Design review of a nanobody against an NlpC/P60 domain-containing protein

Target sequence: MKSHDHLLDRQYDQERYNCVHFAHEAAMDLYEIDRGEALELFMQPKGEITFLPSRLKLLNPLPMPKEGCIVAFHPRLRNKPPHVGLFRGGKVLHLMEGGVSYLSEQVVMAMGFSRVSYYD

Starting nanobody, numbered sequentially along its chain: EVQLVESGGGLVQPGGSLRLSCAASGFSSRLYDMGWFRQAPGQEREFVALISWNGRHTDYEDSAKGRFTISRDNAKNTVYLQMNSLKPEDTGVYFCAASRPGRLELGNIYYWGQGTQVTVSS

The predicted pose of the binder on its target:
Amino acid sequence: MKSHDHLLDRQYDQERYNCVHFAHEAAMDLYEIDRGEALELFMQPKGEITFLPSRLKLLNPLPMPKEGCIVAFHPRLRNKPPHVGLFRGGKVLHLMEGGVSYLSEQVVMAMGFSRVSYYD
Amino acid sequence: EVQLVESGGGLVQPGGSLRLSCAASGFSSRLYDMGWFRQAPGQEREFVALISWNGRHTDYEDSAKGRFTISRDNAKNTVYLQMNSLKPEDTGVYFCAASRPGRLELGNIYYWGQGTQVTVSS
């Protein structure tokens, strides 16, 4: 499995480089998969992350996660923004304001999310 | 395969205008910062202009401000550079570049185009 150590220095900026941009870069770099069209659907032009029903309908949902797929975390509370990462080696590679992390879905869910969904 | 293909270069007199285009293929440019670099003979590539992934932020090297306009059309996967009031010092090969958002610098460029020649001469 290719190393992701070179991605660990990415820093969060809501408009310029957020979880969506990181997942896009990671999918391209680690899996040679361009997920730009799918990932763009999770984001407003100013970088706010949103899970709008009309946009989610355009995605290709997966019943089970697979390497390099999108992992979408749905917030427990309505005022908390949703979050995305990349499924990798049974864990999630993702960027939050604190930096890049590589954590199990359970650990990420404990940060305020109630449900996970997967997209190709 | 990923390609950035520039077009629109040519020979123009001082004070003239050119519009450069950069068509991306083999990837979606939508989540990249896009930009233009220029290289004169015997010189390193120099930053000219950038446009952020969402089109909301642009920046220009000092001599280009007020004369050049960068834009993008994500539906066409294309970036443009409108160059007005051209000067002999604008002469060089213009390269399209795609980079990680937030850092359009030589060390952060993922993809380069082949370049298009711009010559400003009497």

All structures and binding outcomes here are computational predictions, and none has been measured.

1. The first candidate changed the binder's Ser29 to Phe in CDR1 and Arg100 to Val in CDR3. Predicted binding was much stronger than for the starting design, and this became the running best. Arg100 had rested against target Tyr17 and the like-charged Arg10, whereas valine lay against target Glu25. Relief of repulsion may have helped, although binder Arg103 now approached target Arg10 and binder Asp33 lost its salt bridge to target Arg16. Position 29 made no lasting contact in either form, and its share of the gain was unclear.

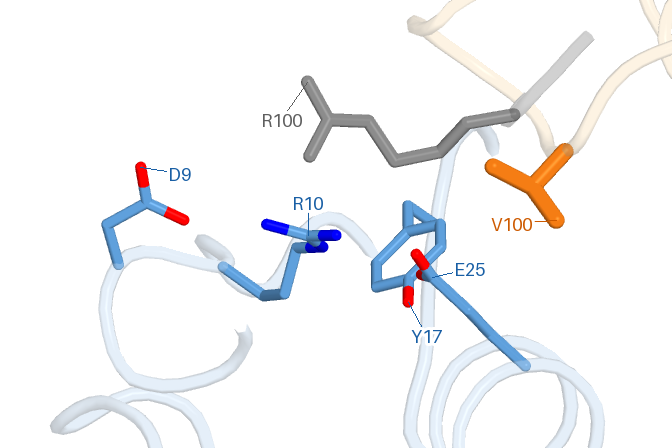
Arg100 to Val, with the old side chain in gray, the new one in orange, and target Asp9, Arg10, Tyr17 and Glu25 in blue. Throughout, dashed lines are the polar contacts of just the one model drawn; some don't hold up in repeat predictions, and the text doesn't count them.

2. Leu31 to Ile in CDR1 and His57 to Arg in CDR2 gave much lower predicted affinity than the running best. Leu31 had nestled against target His24, Gly36 and Glu40, and His57 against target Arg16. The candidate could not be placed reliably, so a poor fit of the β-branched isoleucine and repulsion between arginines were only possible explanations.

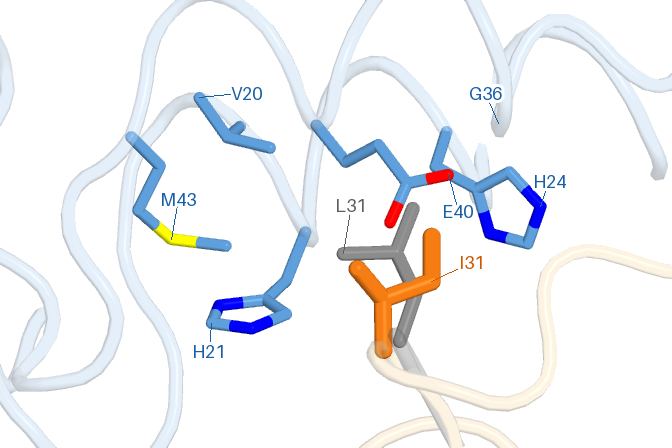
Leu31 to Ile, overlaid on the earlier design's pose, near target His24, Gly36 and Glu40.

3. With Arg30 to Phe, Leu31 to Phe and Asn54 to Ser, predicted binding was weaker. Phe31 kept leucine's contacts and added target Val20, His21, Leu39 and Met43. Phe30 leaned on target Glu40 and Met43, where arginine had only grazed Glu40, and Ser54 stayed at the margin in CDR2. The broader packing did not explain the loss, though removing a positive charge beside a glutamate may have contributed.

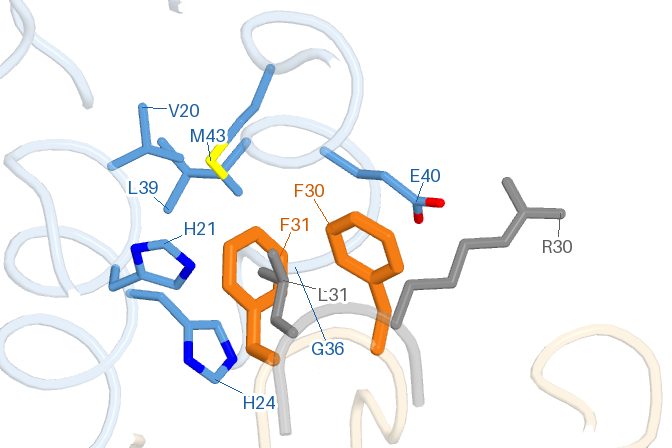
Leu31 to Phe and Arg30 to Phe among target Val20, His21, His24, Leu39, Glu40 and Met43.

4. Changing Tyr32 to Arg in CDR1 and Pro101 to Asp in CDR3 lowered predicted affinity sharply. Tyr32 had lain against target His24, and Pro101 against target Tyr17 and His21. No dependable bound arrangement emerged. Both changes replaced a ring with a charged group, which is probably harder to bury against these target rings.

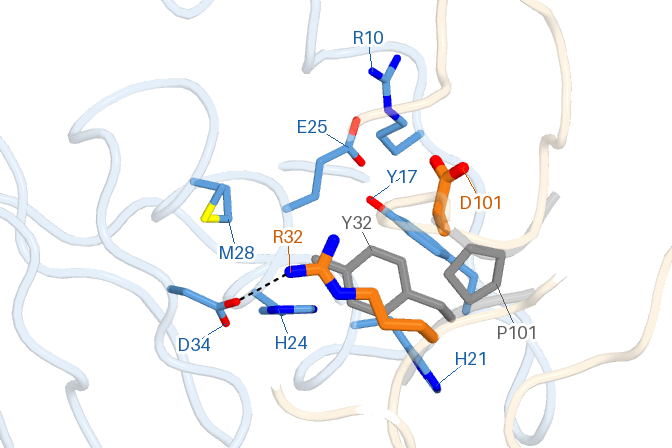
Pro101 to Asp and Tyr32 to Arg, with target Tyr17, His21, His24, Glu25 and Asp34.

5. This candidate combined His57 to Ser with Pro101 to Thr, and its predicted binding was far weaker. Ser57 only brushed target Arg16, on which histidine had rested. Thr101 skimmed target Tyr17 and Glu25 and lost proline's contact with target His21. A new hydrogen bond from binder Tyr32 to target Asp34 apparently could not offset looser packing in both loops.

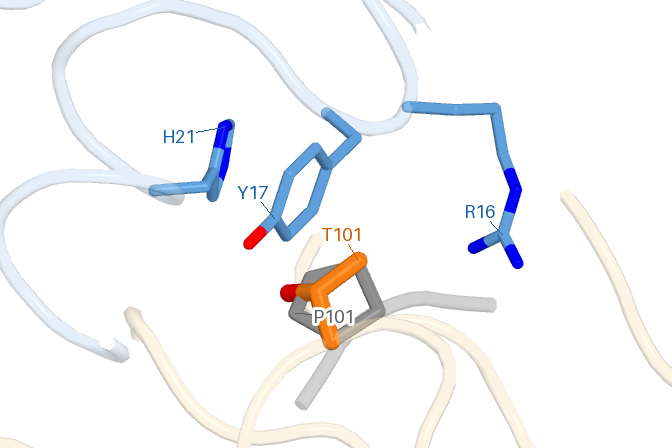
Pro101 to Thr beside target Arg16, Tyr17 and His21.

6. Tyr32 to Arg was paired with Pro101 to Glu, and predicted affinity fell far below the running best. The modelled complex was too uncertain to show what replaced the ring contacts with target Tyr17, His21 and His24. Glutamate's extra reach offered no evident rescue over aspartate, but Arg32 was present both times, so the acids could not be judged alone.

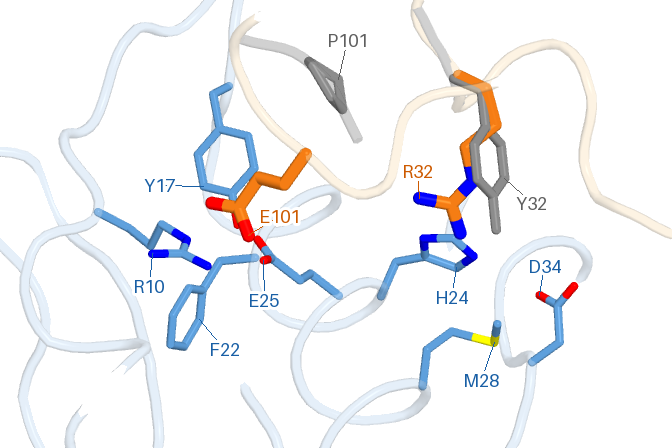
Pro101 to Glu and Tyr32 to Arg, superimposed on the earlier design's pose, near target Arg10, Tyr17, His24 and Glu25.

7. Trp53 to His and Arg56 to His in CDR2, with Tyr111 to Val in CDR3, made predicted binding much weaker. Trp53 had spanned target His21, Met43, Pro45 and Gly47 and hydrogen-bonded to the backbone of target Glu15. The smaller His53 reached only target Arg16 and His21. His56 traded a like-charge contact with target Lys46 for a hydrogen bond to target Glu15, and Val111 lost a faint touch on target Met28. Several new hydrogen bonds appeared, suggesting that they were a poor substitute for tryptophan's broad surface.

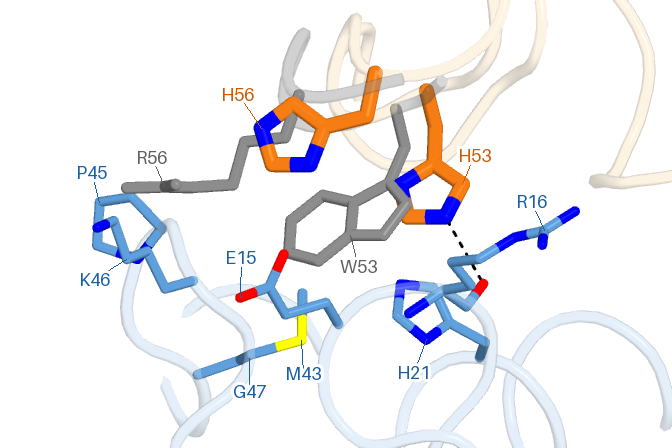
Trp53 to His and Arg56 to His, with target Glu15, Arg16, His21, Met43, Pro45 and Lys46.

8. After Arg30 to Gly, His57 to Ser and Tyr110 to Asp, predicted affinity was lower. Gly30, like arginine, just grazed target Glu40, and Ser57 replaced packing on target Arg16 with a hydrogen bond. In CDR3, Asp110 gave up tyrosine's contact with target Met28. A more flexible CDR1 or the loss of its positive charge may have mattered, but the contacts singled out no cause.

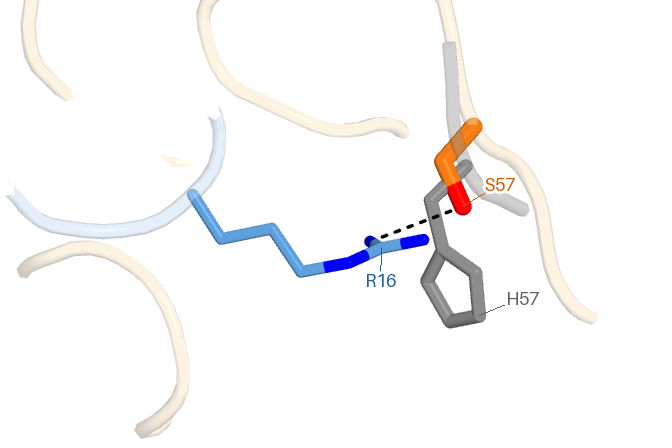
His57 to Ser next to target Arg16.

9. The changes were His57 to Ser, Pro101 to Thr and Leu104 to Phe. Predicted binding was far weaker than for the running best. Thr101 met target Arg16 and Tyr17 but no longer His21, Ser57 scarcely reached target Arg16, and position 104 in CDR3 stayed off the target. As in candidate 5, threonine may have lacked the shape and backbone restraint that proline supplied.

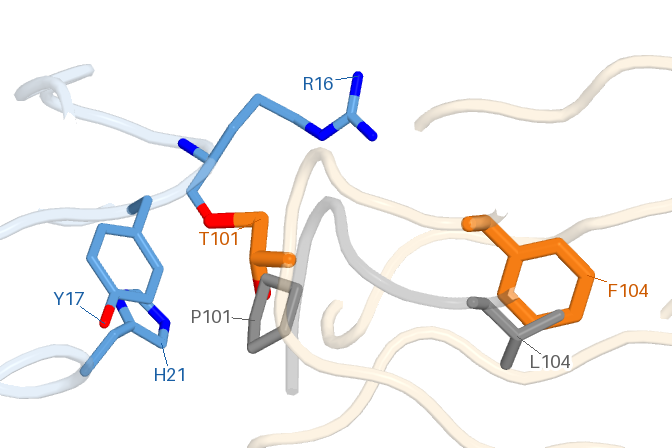
Pro101 to Thr and Leu104 to Phe, shown with target Arg16, Tyr17 and His21.

10. Ser28 to His in CDR1 and Arg103 to Glu in CDR3 brought a steep drop in predicted affinity. Ser28 had sat against target Gly36, while Arg103 had formed a salt bridge with target Asp9 and lain beside target Arg10. Reversing the charge might have exchanged one repulsion for another, and histidine might have been too bulky, but there was no trustworthy structure to check either idea.

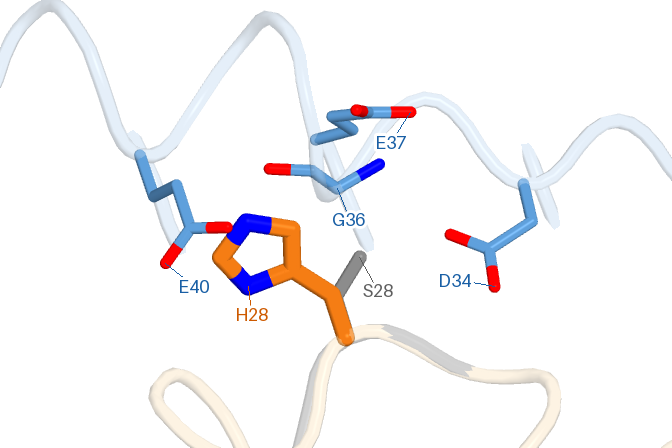
Ser28 to His, laid onto the earlier design's pose, near target Asp34, Gly36, Glu37 and Glu40.

11. When Ser28 to Asn, Arg103 to Trp and Tyr110 to Lys were combined, predicted binding weakened greatly. Asn28 stayed against target Gly36 and added hydrogen bonds to that residue and target Asp34. Trp103, however, lost the salt bridge to target Asp9 and hardly met target Arg10, and Lys110 left target Met28. The losses in CDR3 plausibly outweighed the gains in CDR1.

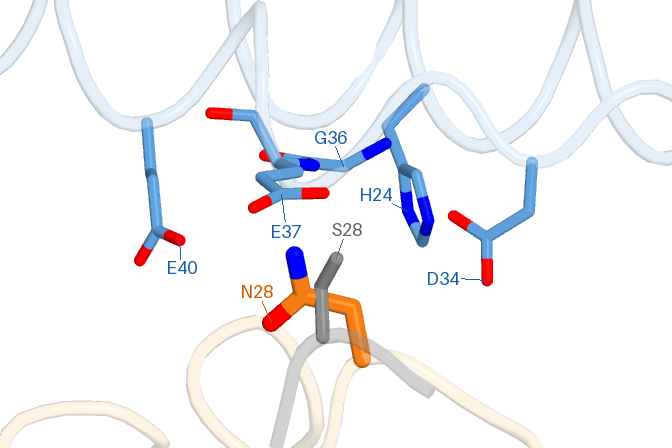
Ser28 to Asn, with target His24, Asp34, Gly36, Glu37 and Glu40.

12. Leu31 to Tyr, Asn54 to Arg and Pro101 to Leu left predicted affinity much lower. The binder had no well-defined position on the target. The changes may have disturbed both Leu31's packing around target His24 and Pro101's on target Tyr17 and His21, while adding a positive charge where Asn54 had skirted target Lys46.

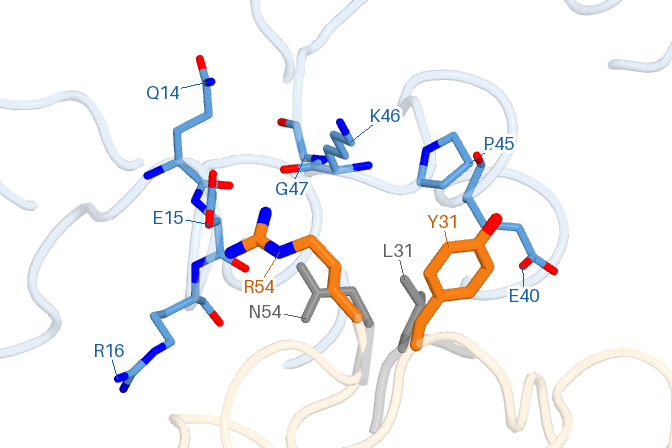
Leu31 to Tyr and Asn54 to Arg, overlaid on the earlier design's pose, near target Glu15, Glu40, Pro45 and Lys46.

13. This candidate carried Trp53 to Ser, Pro101 to Leu and Arg103 to Glu, and predicted binding was far weaker. It removed two rings that had met target His21, along with the charge paired with target Asp9. Serine could hardly cover the same surface as tryptophan, but the complex was too uncertain to divide the loss among the changes.

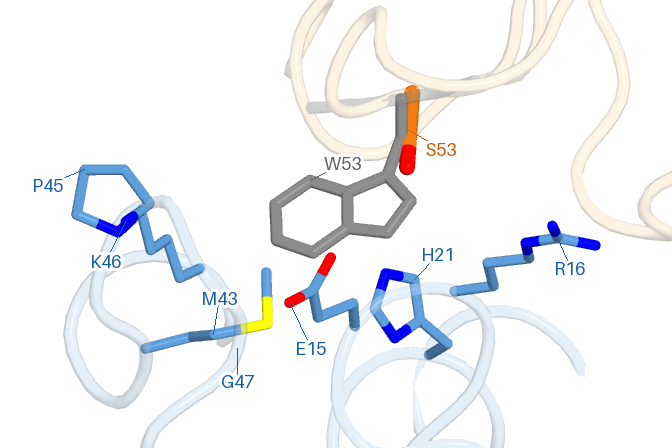
Trp53 to Ser among target Glu15, His21, Met43, Pro45 and Gly47.

14. With Leu31 to Arg, Arg56 to Ile and Arg103 to Thr, predicted affinity was far lower. The old side chains had touched target His24, Lys46 and Arg10 respectively, and no reliable placement showed the new ones. Arginine may have been ill suited to the partly nonpolar site around position 31, and Thr103 could not form a salt bridge with target Asp9. Candidate 1 remained the running best.

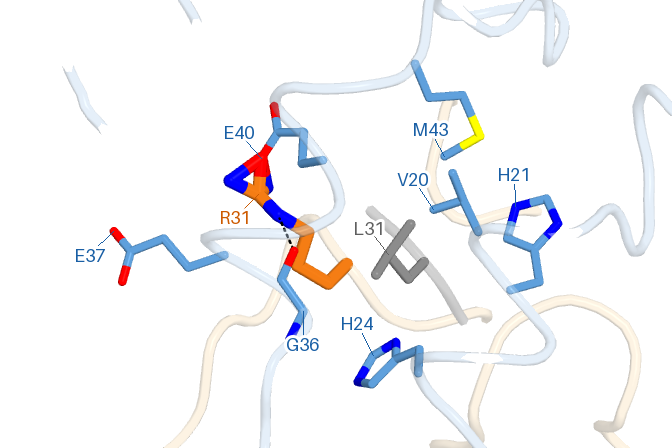
Leu31 to Arg, with target Val20, His21, His24, Glu37, Glu40 and Met43.

15. Ser52 to Trp, His57 to Ser and Leu104 to Phe made predicted binding stronger, and all three passed into the running best. In CDR2, Trp52 settled against target Arg16, which Ser52 had not engaged, while Ser57 gave up histidine's contact with it. Phe104 stayed off the target. Binder Asp33 regained its salt bridge to target Arg16, and binder Arg30 hydrogen-bonded to the backbone of target Glu40 and Met43. An indole ring is a good partner for arginine's flat, charged end, so Trp52 was a plausible contributor, though it was not tested alone.

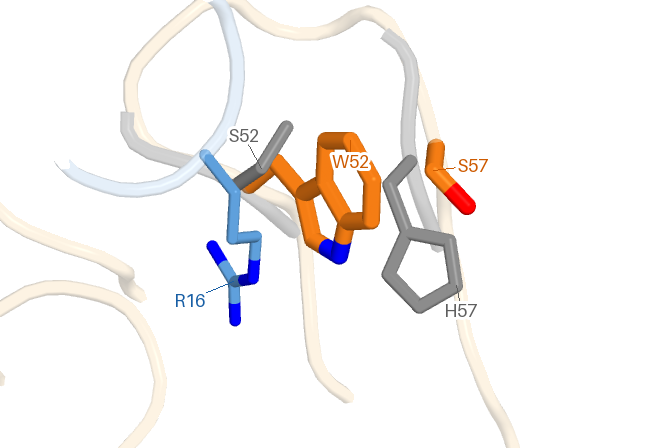
His57 to Ser and Ser52 to Trp beside target Arg16.

16. Changing Arg30 to Lys and Asn54 to Arg put predicted affinity far below the new running best. Arg30 had held target Glu40 by a salt bridge as well as bonding to the target backbone, and Asn54 had hydrogen-bonded to the backbone of target Glu15. The new contacts could not be established. Lysine keeps the charge but lacks arginine's spread of hydrogen-bond donors, and Arg54 may have been repelled by target Lys46.

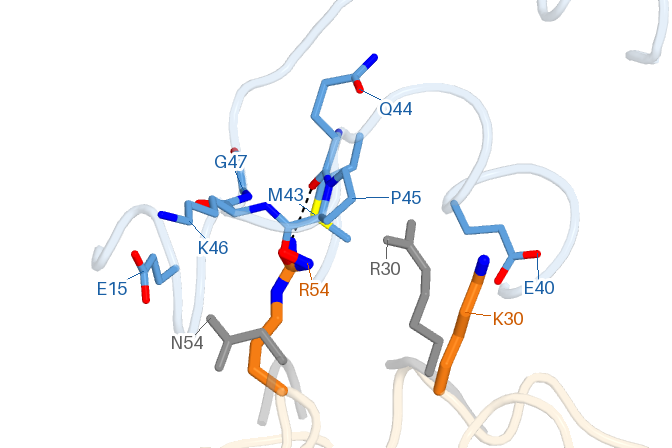
Asn54 to Arg and Arg30 to Lys, with target Glu15, Glu40, Met43, Pro45 and Lys46.

17. Arg30 to Leu came with two reversions, Trp52 to Ser and Val100 to Arg. Predicted binding was much weaker. Leu30 touched target Met43 and Pro45 but lost arginine's polar bonds. Ser52 let go of target Arg16, which also lost its salt bridge to binder Asp33 and its contact with binder Pro101, despite new contacts from binder Trp53 and Ser57. These losses may explain the decline. Arg100 now lay against target His24 and Glu25, so its earlier repulsion from target Arg10 did not account for this result.

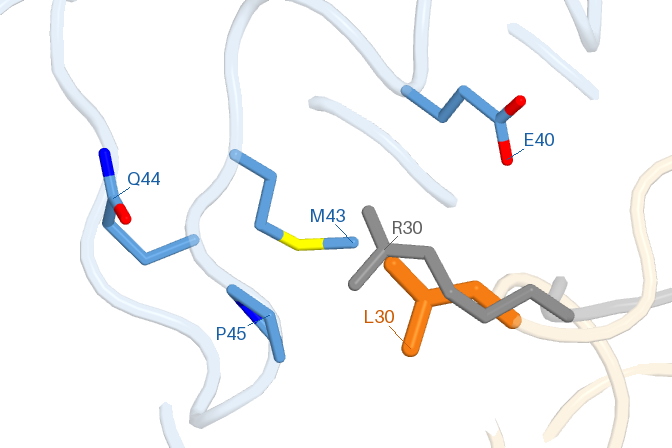
Arg30 to Leu near target Glu40, Met43, Gln44 and Pro45.

18. Leu31 to Phe, Val100 to Asn and Tyr110 to Asp raised predicted affinity, and the candidate became the running best. Phe31 kept target His24, Gly36 and Glu40 and extended to target Val20, His21, Leu39 and Met43. Asn100 lay against target Glu25 as valine had, and Asp110 lost only a glancing contact there. Binder Ser28 gained hydrogen bonds to target Asp34, while binder Arg30 lost its bonds to the target backbone but kept its salt bridge. Fuller packing by Phe31 probably helped, although the same contacts had accompanied a loss in candidate 3, where Arg30 and Asn54 were also replaced.

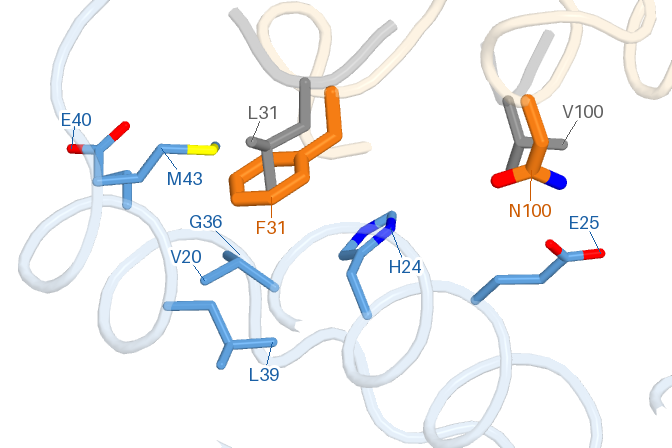
Leu31 to Phe and Val100 to Asn, with target Val20, His24, Glu25, Leu39, Glu40 and Met43.

Candidate 18 was the best overall, with a confidently modelled interface and much stronger predicted binding than the starting nanobody. It carried Ser29 to Phe, Leu31 to Phe, Ser52 to Trp, His57 to Ser, Arg100 to Asn (by way of Val), Leu104 to Phe and Tyr110 to Asp.

Final sequence: EVQLVESGGGLVQPGGSLRLSCAASGFSFRFYDMGWFRQAPGQEREFVALIWWNGRSTDYEDSAKGRFTISRDNAKNTVYLQMNSLKPEDTGVYFCAASNPGRFELGNIDYWGQGTQVTVSS

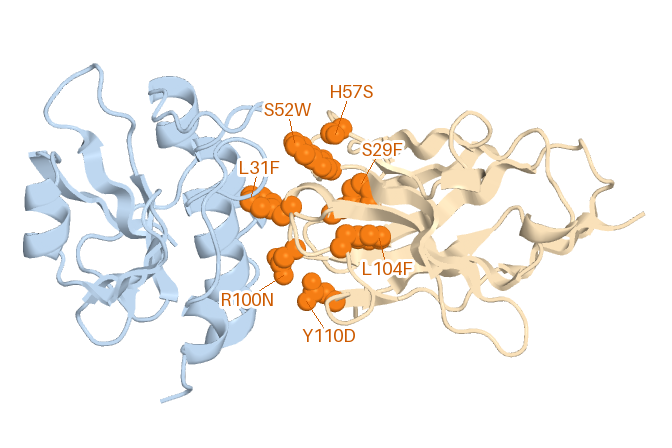
The whole final complex, with the target in pale blue, the binder in pale orange, and side chains that differ from the start as orange spheres.

The predictions favored a binder that laid rings against the target's helices and neighboring loops. Leucine or phenylalanine suited position 31, with phenylalanine reaching the target's nonpolar Val20, Leu39 and Met43. Binder Trp53 spanned target His21, Met43 and Pro45, binder Pro101 met target Tyr17 and His21, and binder Tyr32 covered target His24. Target Arg16 was best served by an aromatic face and an acid together, supplied by binder Trp52 and Asp33.

Around that core, the favored side chains were polar. Binder Arg30 paired with target Glu40, binder Asn54 and Arg56 with target Glu15, and binder Ser28 with target Asp34. Position 100 fared best with a compact, uncharged residue. Every candidate that replaced binder Arg103 fell back, despite its closeness to target Arg10. Binder positions 29, 57, 104 and 110 ended without lasting contacts, so their changes may simply have been carried along.

The predictions argued against shrinking binder Trp53, replacing Pro101 or Arg30, and placing arginine at binder positions 31, 32, 54, 57 or 100. Extra hydrogen bonds or broader packing did not ensure higher predicted affinity when other parts of the interface were altered too. Because every candidate combined changes, these preferences for single positions remained inferences.